Q: The target is the bacterial Clp protease adapter ClpS: MSVETSPLSPGVVEESDGKTHQSYLPLYKIIMWDDNVTTMEFVIRILINLFSKDYSTAEKLMYEIHLQGAGHVATLPLEQAEFKVEQVHTAAAMEEFPFTCTIEPA

The starting design is a 92-residue minibinder: DARDKRSFLMAFLFAVNDAQDRYGLPVTPEGNELLKASKRAILTGDPRAAAREFLRRFRRLYPGRSGREAARFLRREFRAAWRRVLRAARRR

The two are predicted to dock like this:
């Protein structure tokens, strides 16, 4: 449930280094969905190369997606989440995989 | 040939993501449109020419030291990616 908090909530924006302040911008979960065609190797490659996961984390997430039907792989502001989704769908299309990810409010 | 274009496009996408992370480049609507146009150009035309045009426009979007360094990194990555595509094609 994404709730626009009161107007008195702190407006925290990332500074130049992006690591010292919390953002209060709306965040979106990126959810990856299992299917019967996409290979596990492809999912691991996507998680490593587009989501900067190390191999063991990527393998764990891939199994969670497979076993649960879906998995939460990142949480980002809207524009960044949309960018990641577009890149995932582009990569999947090149391999002719029906692999899908979506975003939803955090 | 189509397989070669797709393989190159995959490496292209990964390199651009790596460059944005490594050099702290912001994701912008203009950058997203450039990326979309470049993906189409790689798939429908000469991948190397498309990558060169991407770098030309990339430098305009990211003027400054980080953009120059990122462009140098990407040029190396694209060249390496194309060499891998050629090696794979010979093994076929």
């Amino acid at each position: 449930m994404s709730v626009e908090t009161s107007p008195l909530s702190p407006g925290v924006v990332e500074e130049s280094d992006g690591k010292t302040h919390q953002s209060y911008l709306p965040l979106y979960k990126i959810i990856m969905w299992d299917d019967n065609v996409t290979t596990m190797e492809f999912v691991i490659r996507i998680l490593i190369n587009l989501f900067s996961k190390d191999y063991s984390t990527a393998e764990k997430l891939m199994y969670e997606i497979h076993l649960q039907g879906a998995g939460h792989v990142a949480t980002l502001p809207l524009e960044q989440a949309e960018f990641k989704v577009e890149q995932v769908h582009t990569a999947a299309a090149m391999e002719e995989f029906p692999f899908t990810c979506t975003i939803e409010p955090a | 040939d189509a397989r070669d274009k797709r393989s190159f496009l995959m490496a292209f996408l990964f390199a651009v993501n790596d460059a944005q992370d490594r050099y702290g480049l912001p994701v912008t609507p203009e950058g997203n449109e450039l990326l979309k146009a470049s993906k189409r150009a790689i798939l429908t035309g000469d991948p190397r020419a498309a990558a060169r045009e991407f770098l030309r426009r990339f430098r305009r979007l990211y003027p400054g030291r980080s953009g120059r360094e990122a462009a140098r990194f990407l040029r190396r990555e694209f060249r390496a990616a194309w060499r891998r595509v050629l090696r794979a094609a010979r093994r076929r």

How does it sit?

A: All structures and binding effects here are computed predictions, not measurements. On the binder's first helix, R6, L9 and M10 gather around target M94, L13 meets target T90, and F14 and N17 lie against target N49 and L50. The second helix covers target F83, E86 and T90.

Q: Binder L9 rests on target M94, and binder L35 on target F83. Does a variant with L9->E and L35->K retain less affinity than the start?

A: Yes, it is predicted to retain far less. No reliable pose emerges. Putting charges against nonpolar side chains is a plausible cause, though neither edit is isolated.

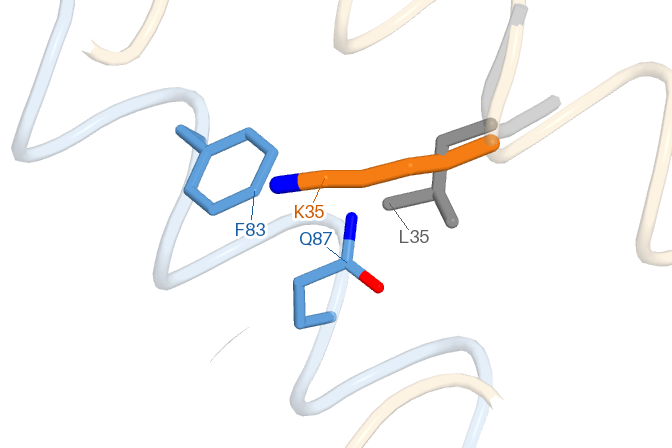
L35->K overlaid on the earlier pose near target F83 and Q87, with the old side chain gray, the new one orange and target residues blue. Each close-up shows one of several predicted models, with close polar atoms joined by dashes; only those that persist from model to model count as bonds in the text.

Q: Binder M10 nestles against target A91, M94 and E95. How would you characterise M10->W?

A: Predicted binding is impaired. The binder's placement becomes uncertain; perhaps a rigid indole cannot fit where flexible methionine does.

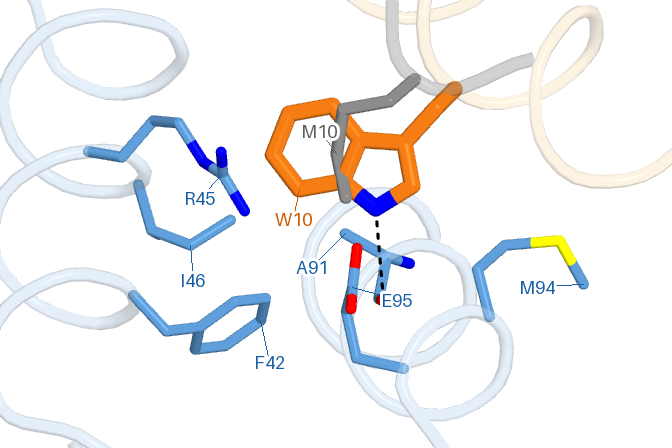
M10->W among target F42, R45, I46, A91, M94 and E95.

Q: Binder N17 hydrogen-bonds to target K84 and the N49 backbone, while binder K36 touches target E86. Verdict on N17->G with K36->Y?

A: Highly detrimental in the prediction, with no trustworthy pose. Glycine cannot supply those side-chain bonds and may weaken the helix, but tyrosine could share the blame.

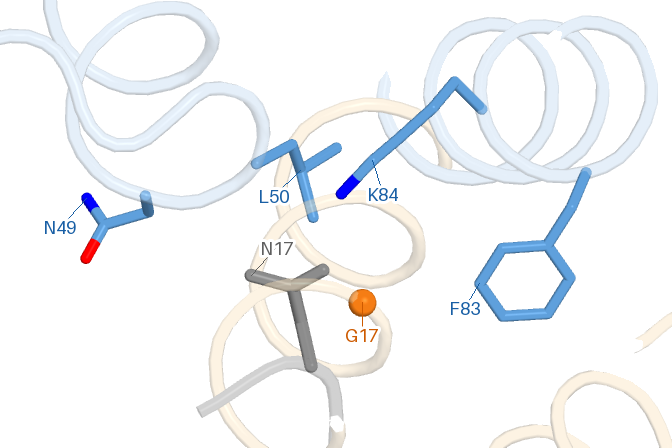
N17->G overlaid on the earlier pose near target N49, L50, F83 and K84.

Q: Could L9->E with M10->L, both beside target M94, cost the binder some grip?

A: Yes, the modelled grip loosens greatly, and the complex has no dependable arrangement. Glutamate may suit this nonpolar patch poorly, and branched leucine may fit differently from methionine.

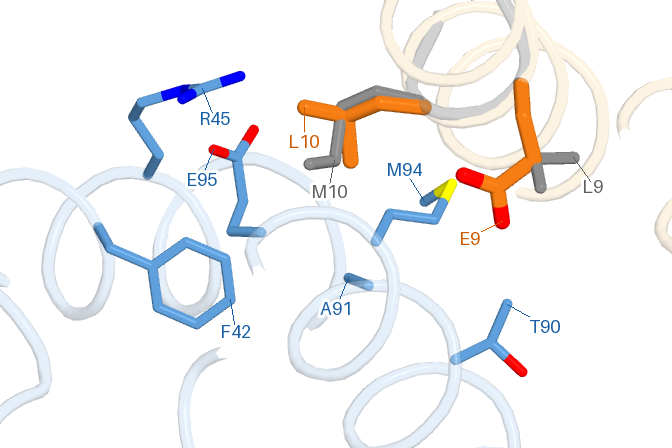
M10->L and L9->E overlaid on the earlier pose near target T90, A91, M94 and E95.

Q: Suppose the start acquires L35->F and K36->R, where it touches target F83 and E86. Which way would binding move?

A: Sharply upward, by prediction, making this the best design so far. Binder F35 keeps the contact with target F83, while R36 also reaches that ring and forms a salt bridge with target E86. Binder L13 gains packing, though binder K39 loses its salt bridge. Fuller coverage of the target's ring probably helps.

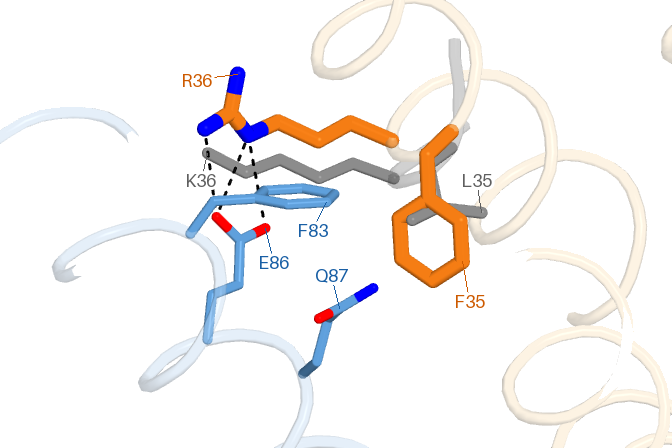
K36->R and L35->F beside target F83, E86 and Q87.

Q: Building on that, M10->Q alters the contact with target A91, M94 and E95, and R36->E replaces the new bridging arginine. Does this variant retain less affinity?

A: Yes, much less is expected, and no pose is convincing. Glutamate probably repels target E86, while glutamine makes a nonpolar contact polar.

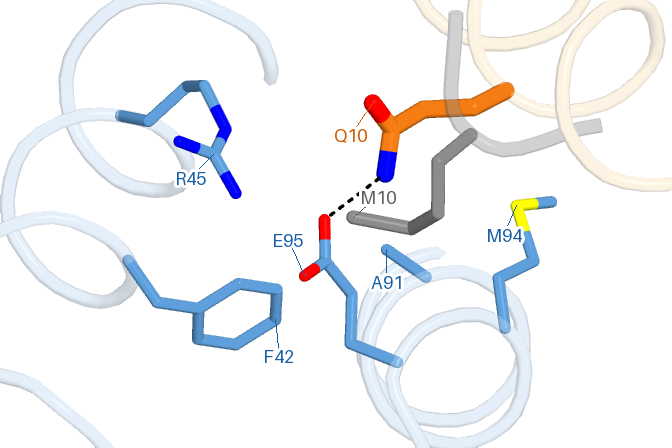
M10->Q among target F42, R45, A91, M94 and E95.

Q: Characterise R36->K alone, which swaps out the arginine lying on target F83 and E86.

A: Modelled binding is impaired. Lysine only grazes target E86, although binder K39 regains its bridge. Arginine itself therefore contributes, perhaps through its longer reach and flat, charged end.

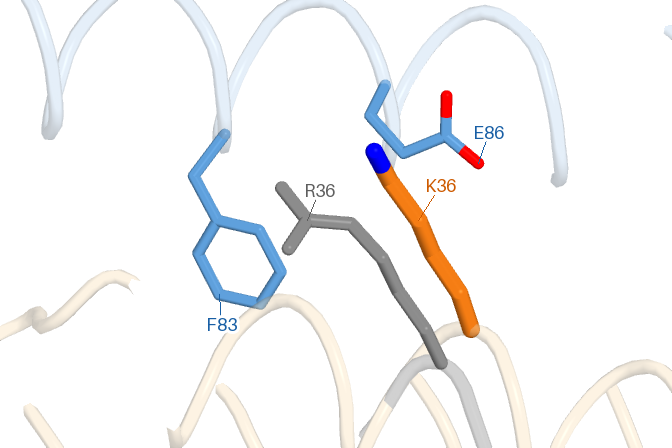
R36->K beside target F83 and E86.

Q: Binder L9 sits on target M94, and binder P29, in the second helix, just brushes target E79. Verdict on L9->W with P29->M?

A: Strongly detrimental, as computed. Tryptophan spreads across target T90, A91 and M94, while methionine stays peripheral. Binder L13 loses target A91, and binder N17 loses its backbone bond to target N49, suggesting that the bulk displaces the first helix.

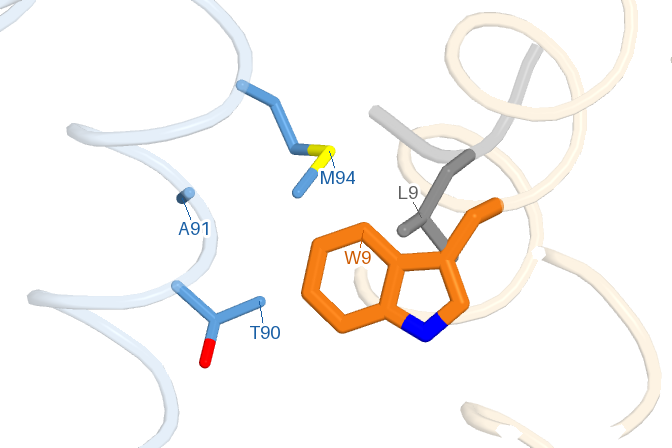
L9->W beside target T90, A91 and M94.

Q: Binder Q20, in the first helix, has no lasting contact, and binder N32, in the second, touches target F83. Could Q20->Y with N32->R cost some grip?

A: No, the predicted grip tightens, and this becomes the best design so far. Both new side chains lean on target F83, and the arginine forms salt bridges with target E79, E82 and E86. Hydrogen bonds shift elsewhere too. Matching that acidic patch plausibly helps, though the edits' shares are unresolved.

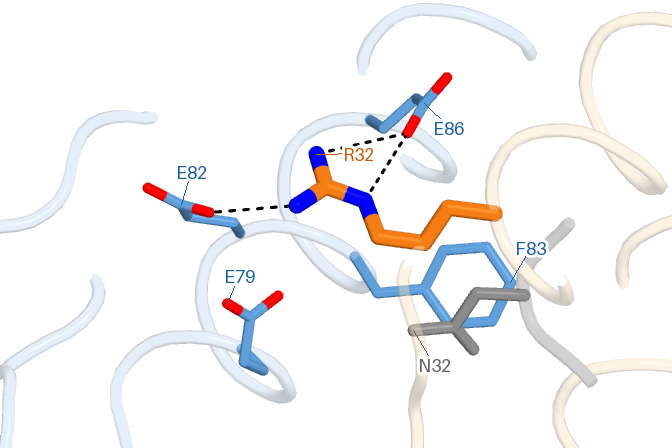
N32->R among target E79, E82, F83 and E86.

Q: Binder V27, in the loop between those helices, contacts target E79, Q80 and F83. If the best design so far acquires V27->I, where does binding go?

A: Probably nowhere; the prediction stays flat, so valine remains. Isoleucine meets the same residues, and its extra carbon seems to add little.

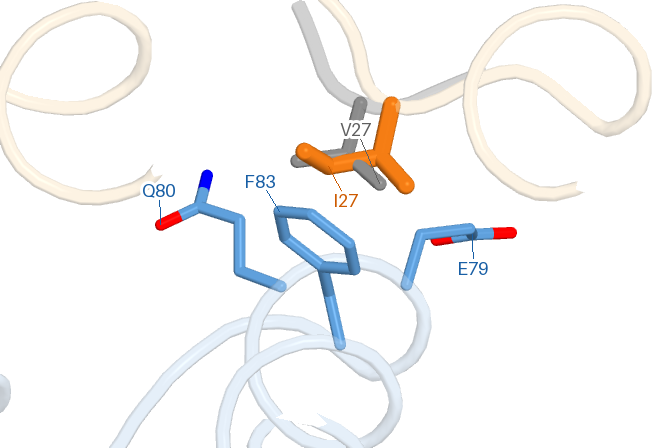
V27->I beside target E79, Q80 and F83.

Q: Binder N17 now hydrogen-bonds to target K84 and the backbone of N49 and L50. Does N17->W leave less affinity?

A: Yes, far less in the model. Tryptophan packs there and keeps the bond to target L50, but the others vanish, as does binder D21's salt bridge to target K84. A compact amide seems to suit these polar partners better.

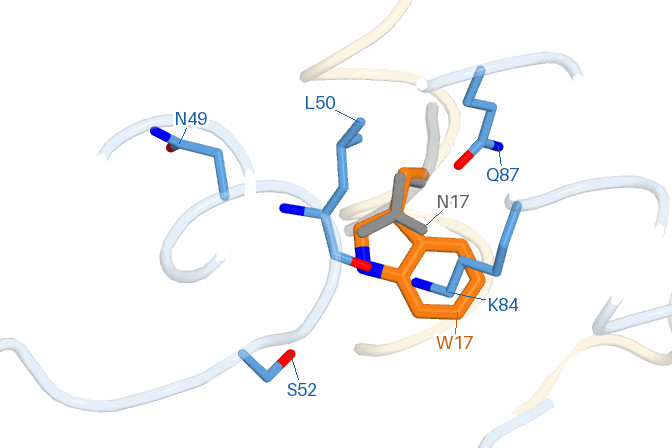
N17->W among target N49, L50, S52, K84 and Q87.

Q: Binder L9 now touches target T90 and M94, and binder Y20 touches target F83. Characterise L9->G with Y20->A.

A: Predicted binding is about unchanged, and neither edit is kept. Both positions largely lose contact, while binder F35 gains target Q87. The old side chains may be dispensable, or opposing effects may cancel.

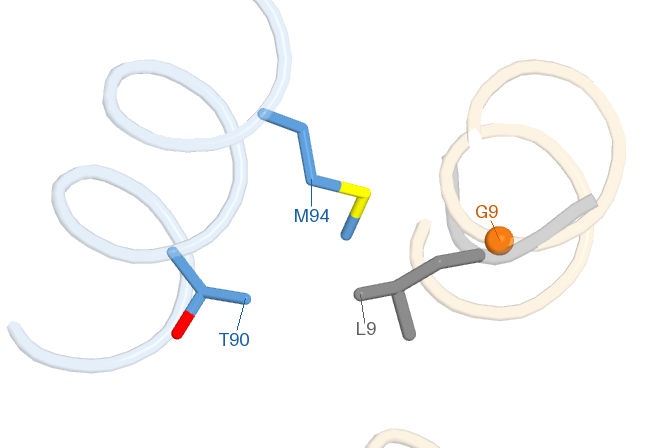
L9->G beside target T90 and M94.

Q: Binder M10 covers target A91 and M94, and binder F14 covers target I46, N49 and L50. Verdict on M10->Q with F14->T?

A: Very detrimental to computed binding. Glutamine holds only target M94, and threonine scarcely reaches target N49. Lost hydrophobic packing is the likely cause.

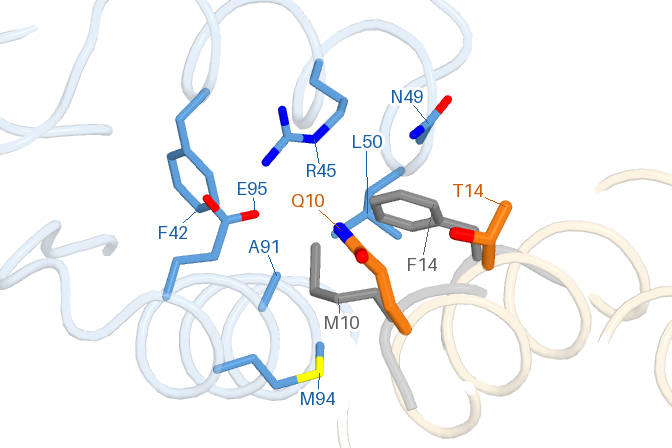
M10->Q and F14->T near target N49, L50, A91 and M94.

Q: Binder R36 bridges to target E86, and binder K39 rests on target T90. Could R36->H with K39->Q loosen the grip?

A: No, the modelled grip stays much as before, and the pair is not retained. Glutamine hardly meets target T90, but histidine hydrogen-bonds to target E86, perhaps standing in for the salt bridge.

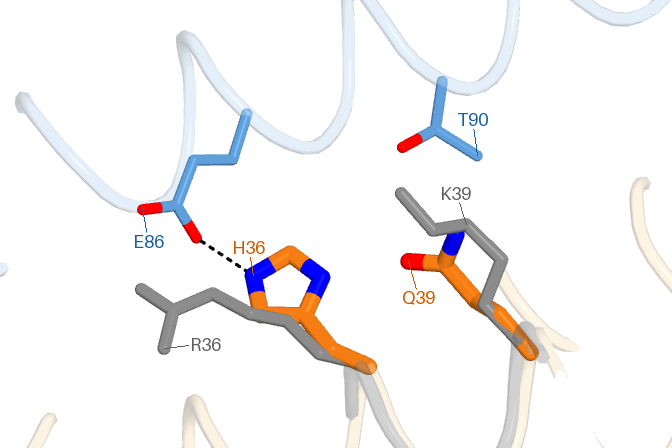
R36->H and K39->Q beside target E86 and T90.

Q: If L9->H replaces the leucine on target T90 and M94, which way does binding move?

A: It is expected to stay level, so leucine stays. Histidine keeps only target M94, while binder L13 gains target Q87, possibly an even trade.

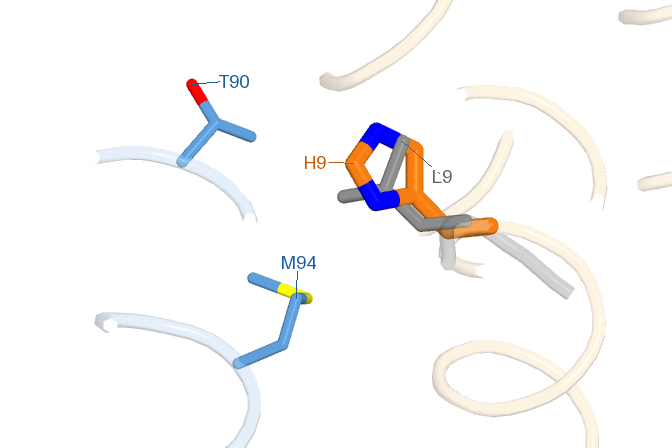
L9->H beside target T90 and M94.

Q: Binder V27 lies on target E79, Q80 and F83, and binder R32 bridges to the acidic patch. Does V27->P with R32->L retain less affinity?

A: Yes, predicted affinity falls steeply. Proline loses target F83, and leucine merely rests against target E86. The missing salt bridges probably matter, despite binder K39 forming one, but proline may also distort the loop.

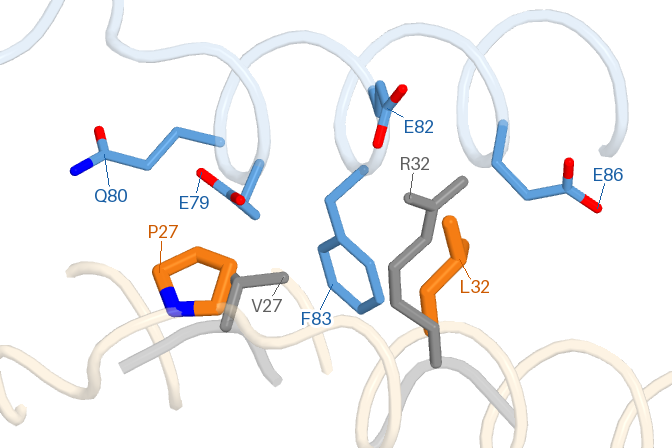
R32->L and V27->P among target E79, Q80, E82, F83 and E86.

Q: Characterise L9->A, which shortens the side chain on target T90 and M94.

A: Predicted binding improves, giving a new best design so far. Alanine still touches target M94, and binder L13 gains target Q87. Histidine shows those contacts too, so they do not explain the gain. A small, helix-favoring residue may simply seat better.

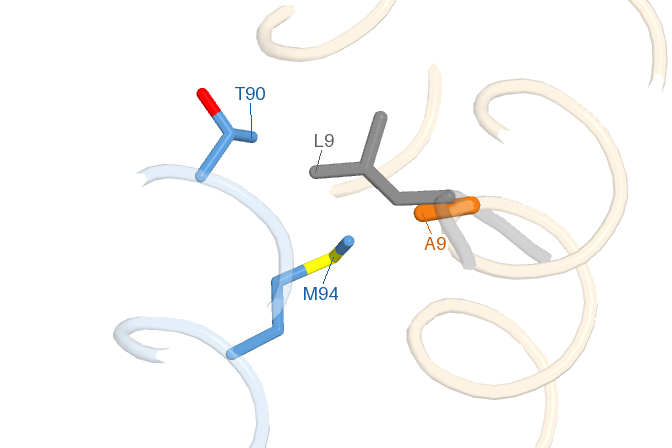
L9->A beside target T90 and M94.

Q: Binder L13 now fits among target L50, Q87, T90 and A91. Verdict on L13->F?

A: Severely detrimental in the model. The ring contacts target T90 and M94 and gives up L50, Q87 and A91, apparently too large for leucine's niche.

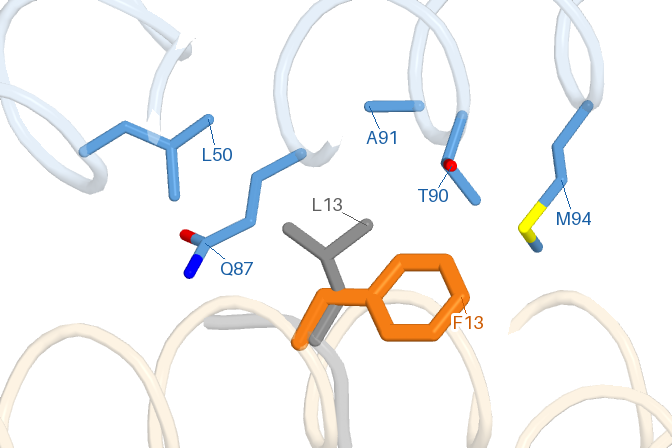
L13->F among target L50, Q87, T90, A91 and M94.

Q: Could L13->Y, replacing that same enclosed leucine, cost some grip?

A: Yes, the computed grip loosens greatly. Tyrosine likewise shifts to target T90 and M94, again suggesting that ring shape is the problem.

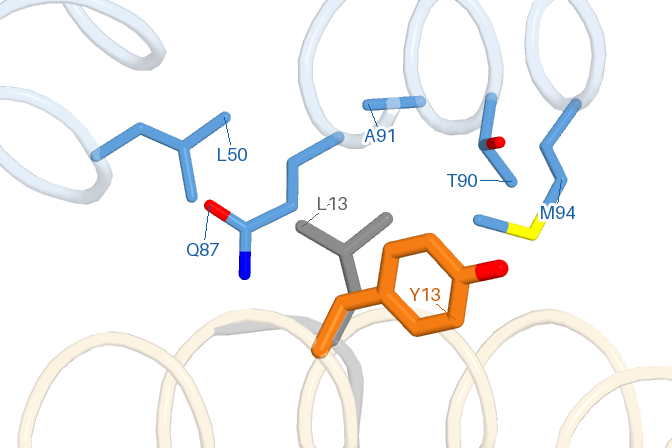
L13->Y among target L50, Q87, T90, A91 and M94.

Q: Which design ranks highest overall?

A: The one carrying L9->A, Q20->Y, N32->R, L35->F and K36->R, which has a confidently modelled interface and is predicted to bind far better than the start: DARDKRSFAMAFLFAVNDAYDRYGLPVTPEGRELFRASKRAILTGDPRAAAREFLRRFRRLYPGRSGREAARFLRREFRAAWRRVLRAARRR

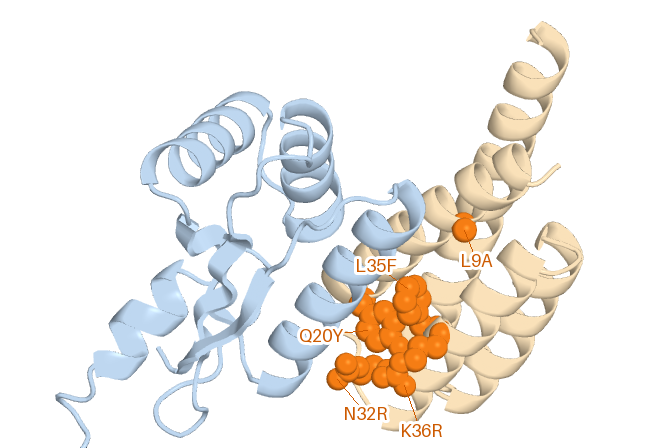
The whole final complex, with the target pale blue, the binder pale orange and side chains that differ from the start as orange spheres.

Q: What does this target want from a binder?

A: On the binder's first helix, the predictions favor alanine at 9, leucine at 13, hydrophobic M10 and F14, and a compact N17 that bonds to target K84 and the nearby backbone. On the second, they favor arginines at 32 and 36 facing the target's glutamates, with histidine at 36 tolerated in one paired variant. Binder Y20, V27 and F35 surround target F83, though their separate contributions are uncertain.

They disfavor aromatic rings at binder position 13 and tryptophan at 10 or 17. Paired edits also caution, less specifically, against glutamate or tryptophan at 9, polar residues at 10 and 14, lysine at 35, and removing the positive charge at 32 or reversing it at 36.